# Nanobody recognition of an acyl carrier protein

The target was an acyl carrier protein from Frisingicoccus sp., a small, acidic protein whose sequence here may represent a single domain. Its site was largely helical, with exposed hydrophobic side chains among charged ones.

Target sequence: MLERIKETIANTLAVDADIIKPETSLKEDLEADSLDFVELVMSLEDEFDVKIGEDDTAKIQTVQDIIDYLKAQGVEE

Starting binder, a 123-residue nanobody (VHH): QVQLQESGGGLVQAGGSLRLSCAASGRSIINYVMGWFRQAPGKEREFVTAIRMSDGRTNYADSVKGRFTISRDNAKNTAYLQMNSLKPEDTAVYYCAGIGSDDLSFFSPDSYWGQGTQVTVSS

Folding the sequences together gives this model.
Amino acid sequence: MLERIKETIANTLAVDADIIKPETSLKEDLEADSLDFVELVMSLEDEFDVKIGEDDTAKIQTVQDIIDYLKAQGVEE
Amino acid sequence: QVQLQESGGGLVQAGGSLRLSCAASGRSIINYVMGWFRQAPGKEREFVTAIRMSDGRTNYADSVKGRFTISRDNAKNTAYLQMNSLKPEDTAVYYCAGIGSDDLSFFSPDSYWGQGTQVTVSS
Repeated sequence: MLERIKETIANTLAVDADIIKPETSLKEDLEADSLDFVELVMSLEDEFDVKIGEDDTAKIQTVQDIIDYLKAQGVEE
Repeated sequence: QVQLQESGGGLVQAGGSLRLSCAASGRSIINYVMGWFRQAPGKEREFVTAIRMSDGRTNYADSVKGRFTISRDNAKNTAYLQMNSLKPEDTAVYYCAGIGSDDLSFFSPDSYWGQGTQVTVSS
């Protein structure tokens, strides 16, 4: 799961996957803004075949938040 | 604080065009990301397009790429949505939203939303 998330983030934000860790902040560490974040959410939905609702997107700040959301949706490691 | 006012919605035949405007008042939106979302009856609100007002970088949902164009006029504190080759499935209430560049989500408490403008595409 983590490696697929890192690859999705790296491709979407044009960053090196090797710097991405569960504690990585999308805003503070990867300098994402809301334009970047919208694209990332769409890419995650496609990669994992899930829907991420408005309230759920508002709670995502770190890579760990993404991991926790996908686990709650039943996505397997 | 920022108030957003959409205009330009209406009824149009399939294949037609409309231009929506989102005028901001209260403060400059130069440091904002401005976006358009839409909601059809019985459906969840979906992202359409967004623009970073400072540099003009854009993003589009796949369903509108090549047909819709977002643009800006910072002198008028306004974002625009040019909608071409309209289809009946584009029928929705279109919402303008804005958020500061520091924030990640358009759905955070700090975001601003207009009241929406109806776009209806007849076949």

Structures and binding changes alike were computed from a model of the interface rather than measured. Numbering is sequential along each chain and follows no antibody scheme.

At the start, binder V33, R52, R57 and N59 surrounded target L35, while binder F47 covered target V38 and M42. Binder R52, R57 and R45 formed salt bridges with target D33, D36 and E54, respectively. From the binder's CDR3 loop, L104 nestled against target L26, K27, A32, D33 and F37, F106 met target V38, and F107 lay against target E54. Each mutant was made from the best design up to that point, called the parent.

## 1. A50->P + T58->K

For the binder in complex with the target, the A50->P + T58->K variant was predicted to reduce affinity. In CDR2, proline pressed on target L35, which alanine had only grazed, and lysine brushed target E39. Binder N59, however, lost its packing against L35, so the new contact may have come at a neighbour's expense. The parent was retained.

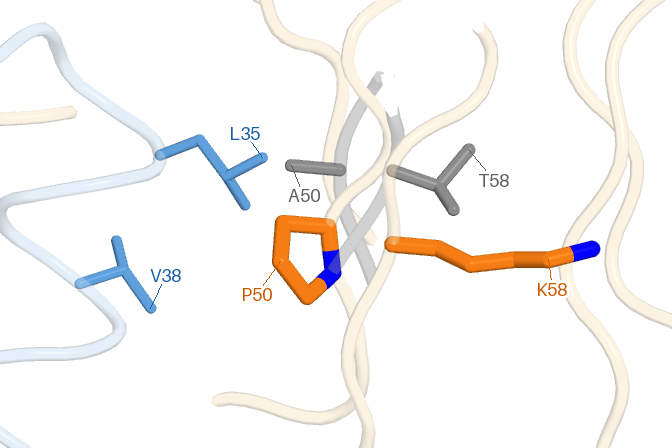
A50->P + T58->K near target L35 and V38, with old side chains gray, new ones orange and target residues blue. Here and below, any dashes link polar atoms that lie close in one sampled model; the text counts only contacts that most of the models share.

## 2. R52->Y + S105->N

As far as binding the target went, R52->Y + S105->N was predicted to be strongly detrimental. In CDR2, tyrosine preserved arginine's contact with target L35 but, being uncharged, gave up the salt bridge to target D33. In CDR3, asparagine sat more closely on target F37 and T57 than serine had. Binder R57 took over the bridge to D33, leaving the size of the penalty unexplained.

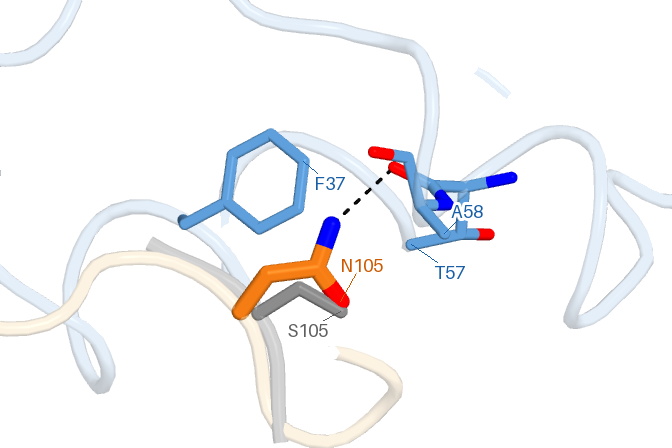
S105->N beside target F37, T57 and A58.

## 3. R57->W + F106->L

The R57->W + F106->L change seemed to hurt predicted binding badly. The mutant could not be placed reliably on the target. Tryptophan removed the CDR2 charge that had paired with target D36, and leucine replaced the ring on target V38; either loss could have mattered.

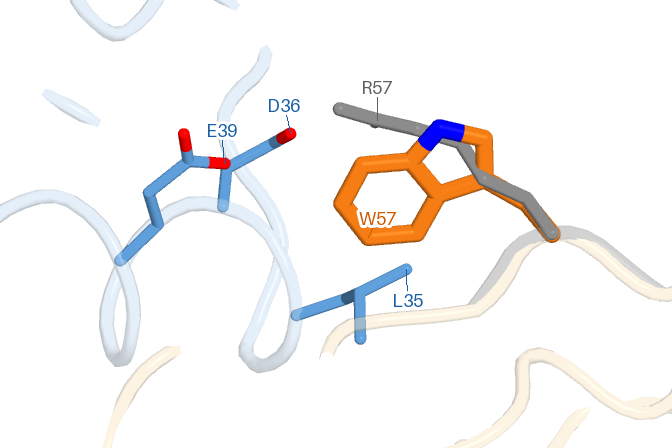
R57->W laid onto the parent's pose, with target L35, D36 and E39.

## 4. L104->E + F107->L

In the modelled complex, L104->E + F107->L was a strongly affinity-reducing change. No dependable binding geometry emerged. Glutamate would bring a charge into the partly hydrophobic niche by target L26 and F37, close to acidic D33. That was a plausible cause, although the binder's ring against target E54 was removed too.

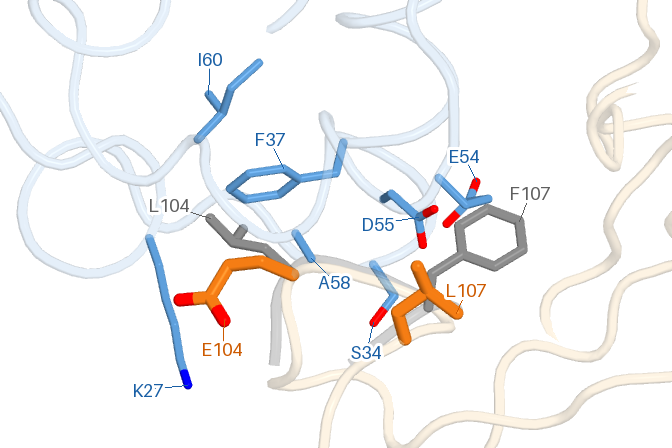
L104->E + F107->L with target K27, F37, E54 and D55.

## 5. T58->A + L104->V

For predicted binding, T58->A + L104->V was detrimental. Binder position 58 only skimmed target L35 with either side chain. Valine at 104 kept contact with target K27, D33 and F37 but no longer packed against L26 or A32, suggesting that this niche needed leucine's reach as well as its hydrophobicity.

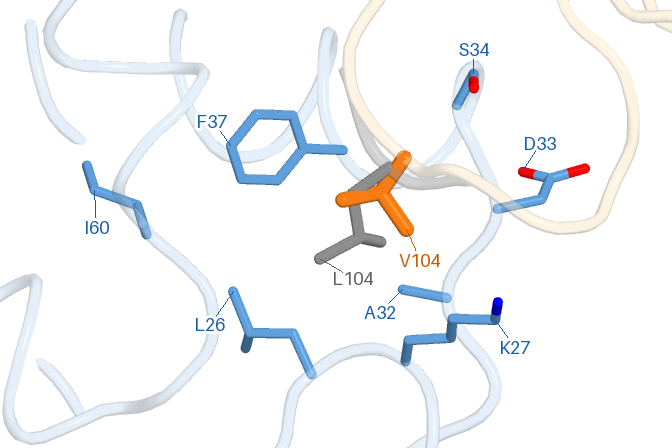
L104->V among target L26, K27, A32, D33 and F37.

## 6. L104->V + F106->V

The L104->V + F106->V change appeared to hurt greatly in the model, and the binder's orientation became uncertain. Valine at 104 had still allowed a defined complex in the previous mutant, so also shrinking the side chain on target V38 probably compounded the damage.

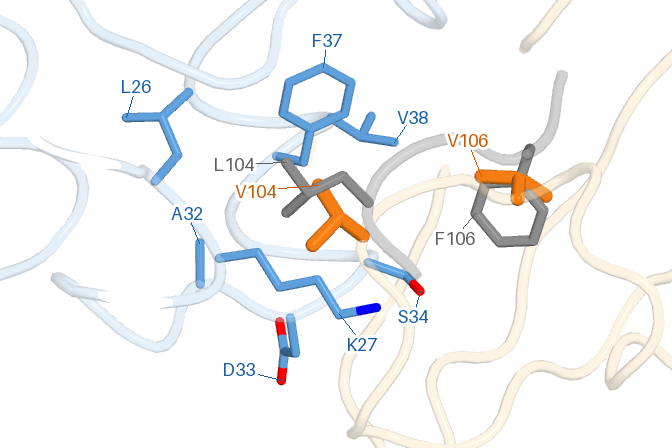
L104->V + F106->V with target L26, K27, F37 and V38.

## 7. F107->Y + D110->Y

The F107->Y + D110->Y variant was computed to reduce affinity sharply. In the parent's CDR3, F107 rested on target E54 and D110 had no lasting partner. Both edits added bulk, but without a trustworthy structure for the mutant, the cause remained open.

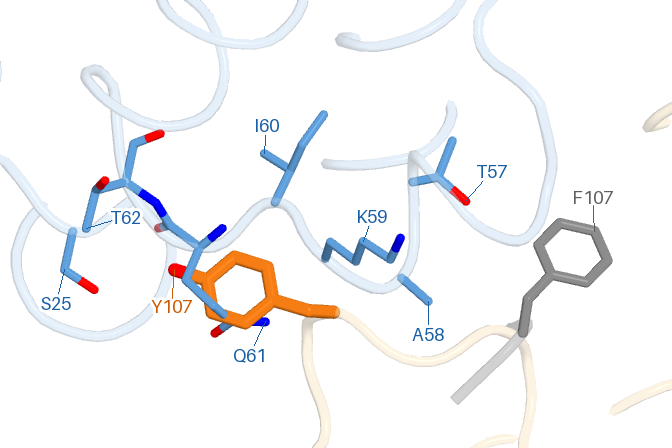
F107->Y laid onto the parent's pose, near target T57, A58, K59 and I60.

## 8. D102->Q + D103->Y

As far as binding the target went, D102->Q + D103->Y was predicted to be beneficial. Both new CDR3 residues touched the target only lightly. A backbone hydrogen bond with target K27 passed from binder position 102 to S101, and binder R52 gained a salt bridge to target D36, while binder F106 left target V38. Removing two negative charges facing an acidic protein may have mattered more than any new contact. This mutant became the parent.

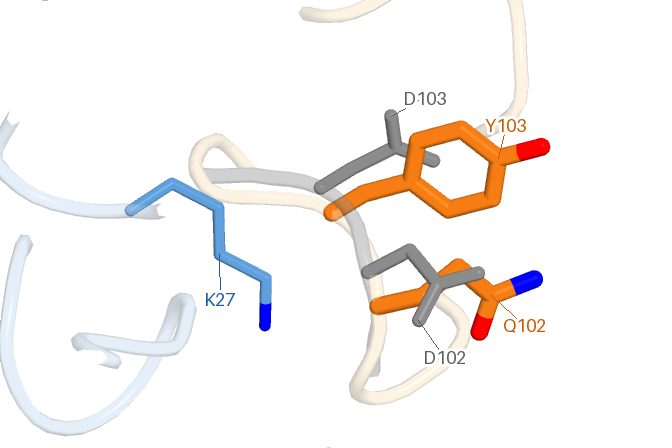
D102->Q + D103->Y beside target K27.

## 9. R52->M + F106->G

The R52->M + F106->G change seemed to hurt computed binding severely, leaving no well-defined complex. Methionine could mimic arginine's nonpolar stem on target L35, but not its salt bridges to D33 and D36. Glycine deleted the binder ring that now lay on target S34. The two effects could not be separated.

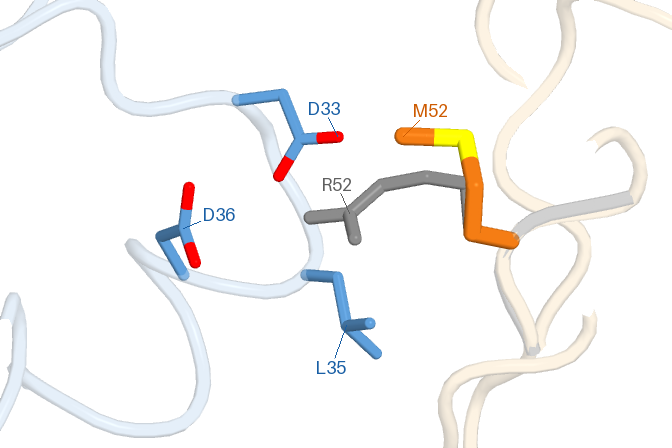
R52->M laid onto the parent's pose, with target D33, L35 and D36.

## 10. F106->V + F107->L

For the binder on its target, F106->V + F107->L was predicted to be strongly affinity-reducing. The model settled on no clear arrangement. The parent's rings had rested on target S34 and E54, and merely keeping both binder positions hydrophobic was apparently insufficient.

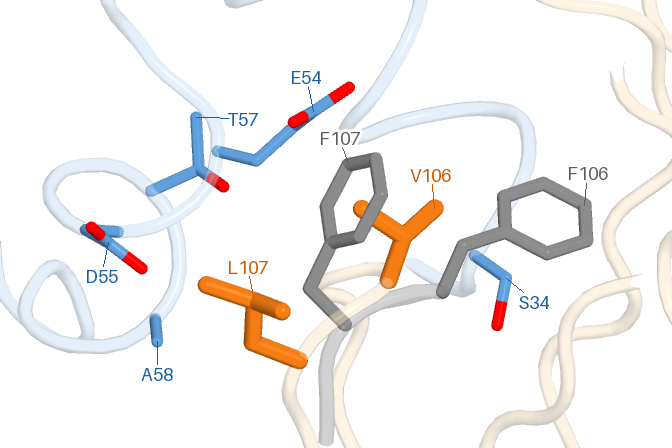
F106->V + F107->L with target S34, E54, D55, T57 and A58.

## 11. R52->K + F107->D

In terms of modelled binding, R52->K + F107->D was highly detrimental. Lysine kept the salt bridge to target D33 but lost arginine's hold on D36 and L35. Aspartate lay against target E54, D55 and A58, where repulsion from D55 was a likely cost. The bridge from binder R45 to target E54 also disappeared.

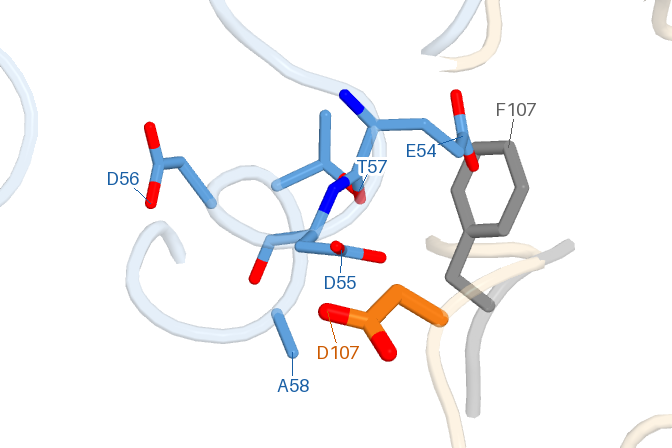
F107->D beside target E54, D55 and A58.

## 12. I51->Y + F106->G

The I51->Y + F106->G change appeared to do great harm to predicted binding, and no reliable pose was found. Binder I51, in CDR2, had scarcely reached target L35, so tyrosine may have disturbed the loop itself. Glycine again stripped away the ring against target S34.

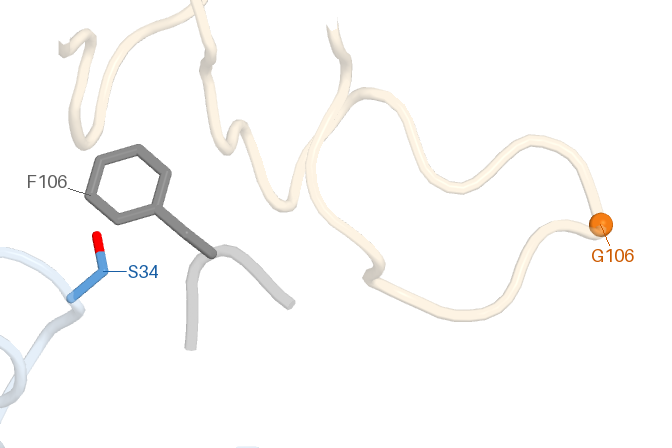
F106->G laid onto the parent's pose, beside target S34.

## 13. N59->I + G100->D

In complex with the target, the N59->I + G100->D variant was predicted to enhance affinity. In CDR2, isoleucine surrendered asparagine's hydrogen bond to target E39 but kept packing on L35 and E39 and extended to V38, plausibly a better match for this nonpolar patch. Binder F106 returned to target V38. Position 100 in CDR3 made no persistent contact before or after, though an indirect contribution was possible. Both edits were carried forward.

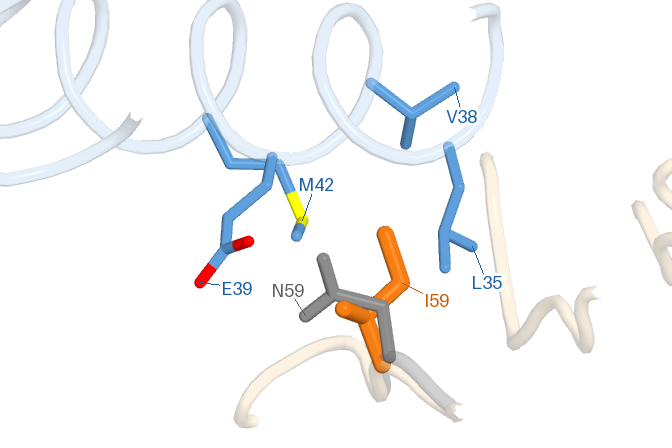
N59->I with target L35, V38, E39 and M42.

## 14. R52->K + F106->N

As far as predicted binding went, R52->K + F106->N was severely detrimental. The mutant's placement was too uncertain to read contacts from. Lysine lacked the broad guanidinium group that had spanned target D33 and D36, and polar asparagine was probably a poor partner for target V38.

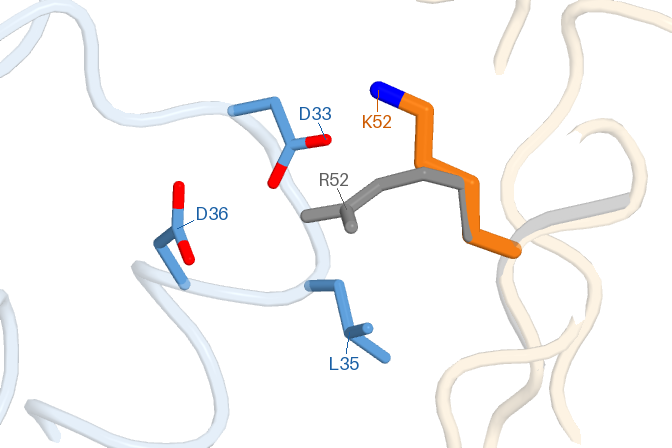
R52->K laid onto the parent's pose, with target D33, L35 and D36.

## 15. R52->S + Q102->R

The R52->S + Q102->R change seemed to do almost nothing to predicted binding. Serine lost the salt bridges to target D33 and D36, but binder R57 took over both. Arginine at 102 kept the backbone hydrogen bond with target K27, and binder E44 paired with target K51. R52 was thus replaceable here, perhaps because its neighbour and the added CDR3 charge compensated. The parent was kept.

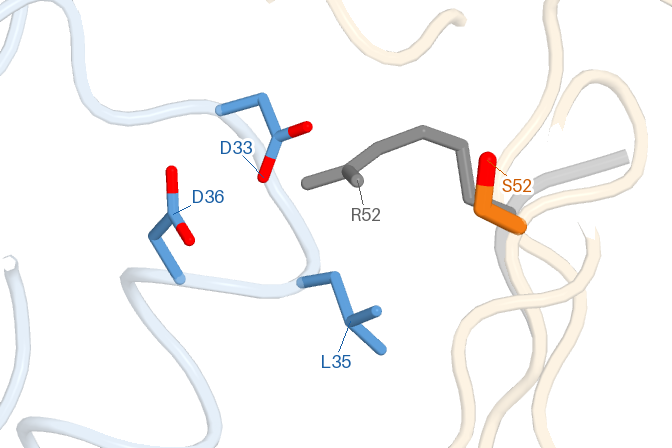
R52->S near target D33, L35 and D36.

## 16. Y103->R + F107->L

The Y103->R + F107->L variant was modelled as strongly affinity-reducing. Arginine retained tyrosine's main-chain hydrogen bond with target S34, and further hydrogen bonds formed between CDR3 and that serine. Leucine still lay on target E54 and also met D55. A nonpolar group against these acids may have been unfavorable, but the contacts did not explain so large a drop.

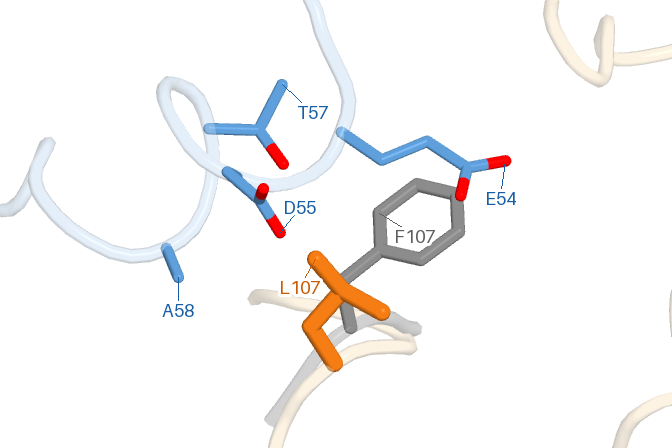
F107->L beside target E54, D55, T57 and A58.

## 17. F107->G + S108->G

As far as binding the target went, F107->G + S108->G was predicted to be beneficial. The CDR3 glycines only brushed the target around E54 and A58, and binder R45 lost its salt bridge to E54. In exchange, the binder's framework F37 settled on target E54, binder I59 reached target M42, and binder S101 formed a main-chain hydrogen bond with target S34. A smaller, more flexible loop segment may have let the rest of the surface seat better. Both edits were kept.

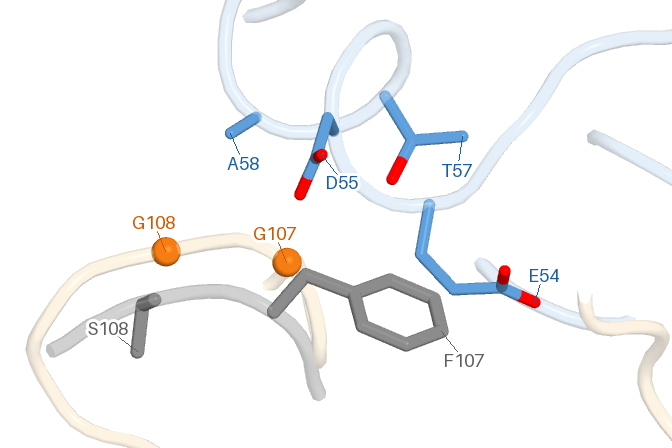
F107->G + S108->G with target E54, D55, T57 and A58.

## What the target wants from a binder

Mutant 17 was the best design, combining D102->Q + D103->Y, N59->I + G100->D and F107->G + S108->G. Its predicted binding was far better than that of the starting nanobody, and its interface was modelled with confidence.

Final sequence: QVQLQESGGGLVQAGGSLRLSCAASGRSIINYVMGWFRQAPGKEREFVTAIRMSDGRTIYADSVKGRFTISRDNAKNTAYLQMNSLKPEDTAVYYCAGIDSQYLSFGGPDSYWGQGTQVTVSS

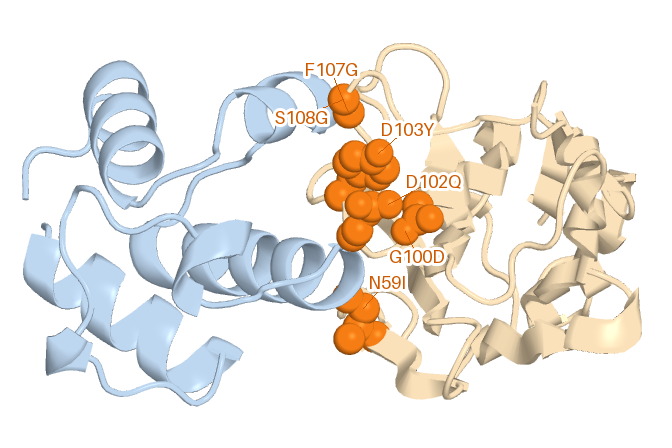
The final complex, with the target pale blue, the binder pale orange and side chains that differ from the start as orange spheres.

The predictions favored hydrophobic cover for target L35, V38 and M42, supplied by binder V33, F47, I59 and F106, together with a leucine at 104 to fill the niche by target K27, A32 and F37. Every mutant that replaced L104 or F106 fared worse, although each carried a second edit.

Around this core, they favored an arginine within reach of target D33 and D36, whether from binder position 52 or 57, and uncharged residues over the aspartate pair at 102 and 103. Binder residues 101 to 103 held target K27 and S34 through hydrogen bonds involving the backbone, while the small, polar S105 bonded to target T57 and A58.

At binder 107 and 108, the predictions preferred a pair of glycines, whereas mutants with leucine, tyrosine or aspartate at 107 all did poorly, again alongside other edits. Above all, they argued against shrinking the hydrophobic side chains at 104 and 106, and against placing acidic side chains directly beside target D33 or D55.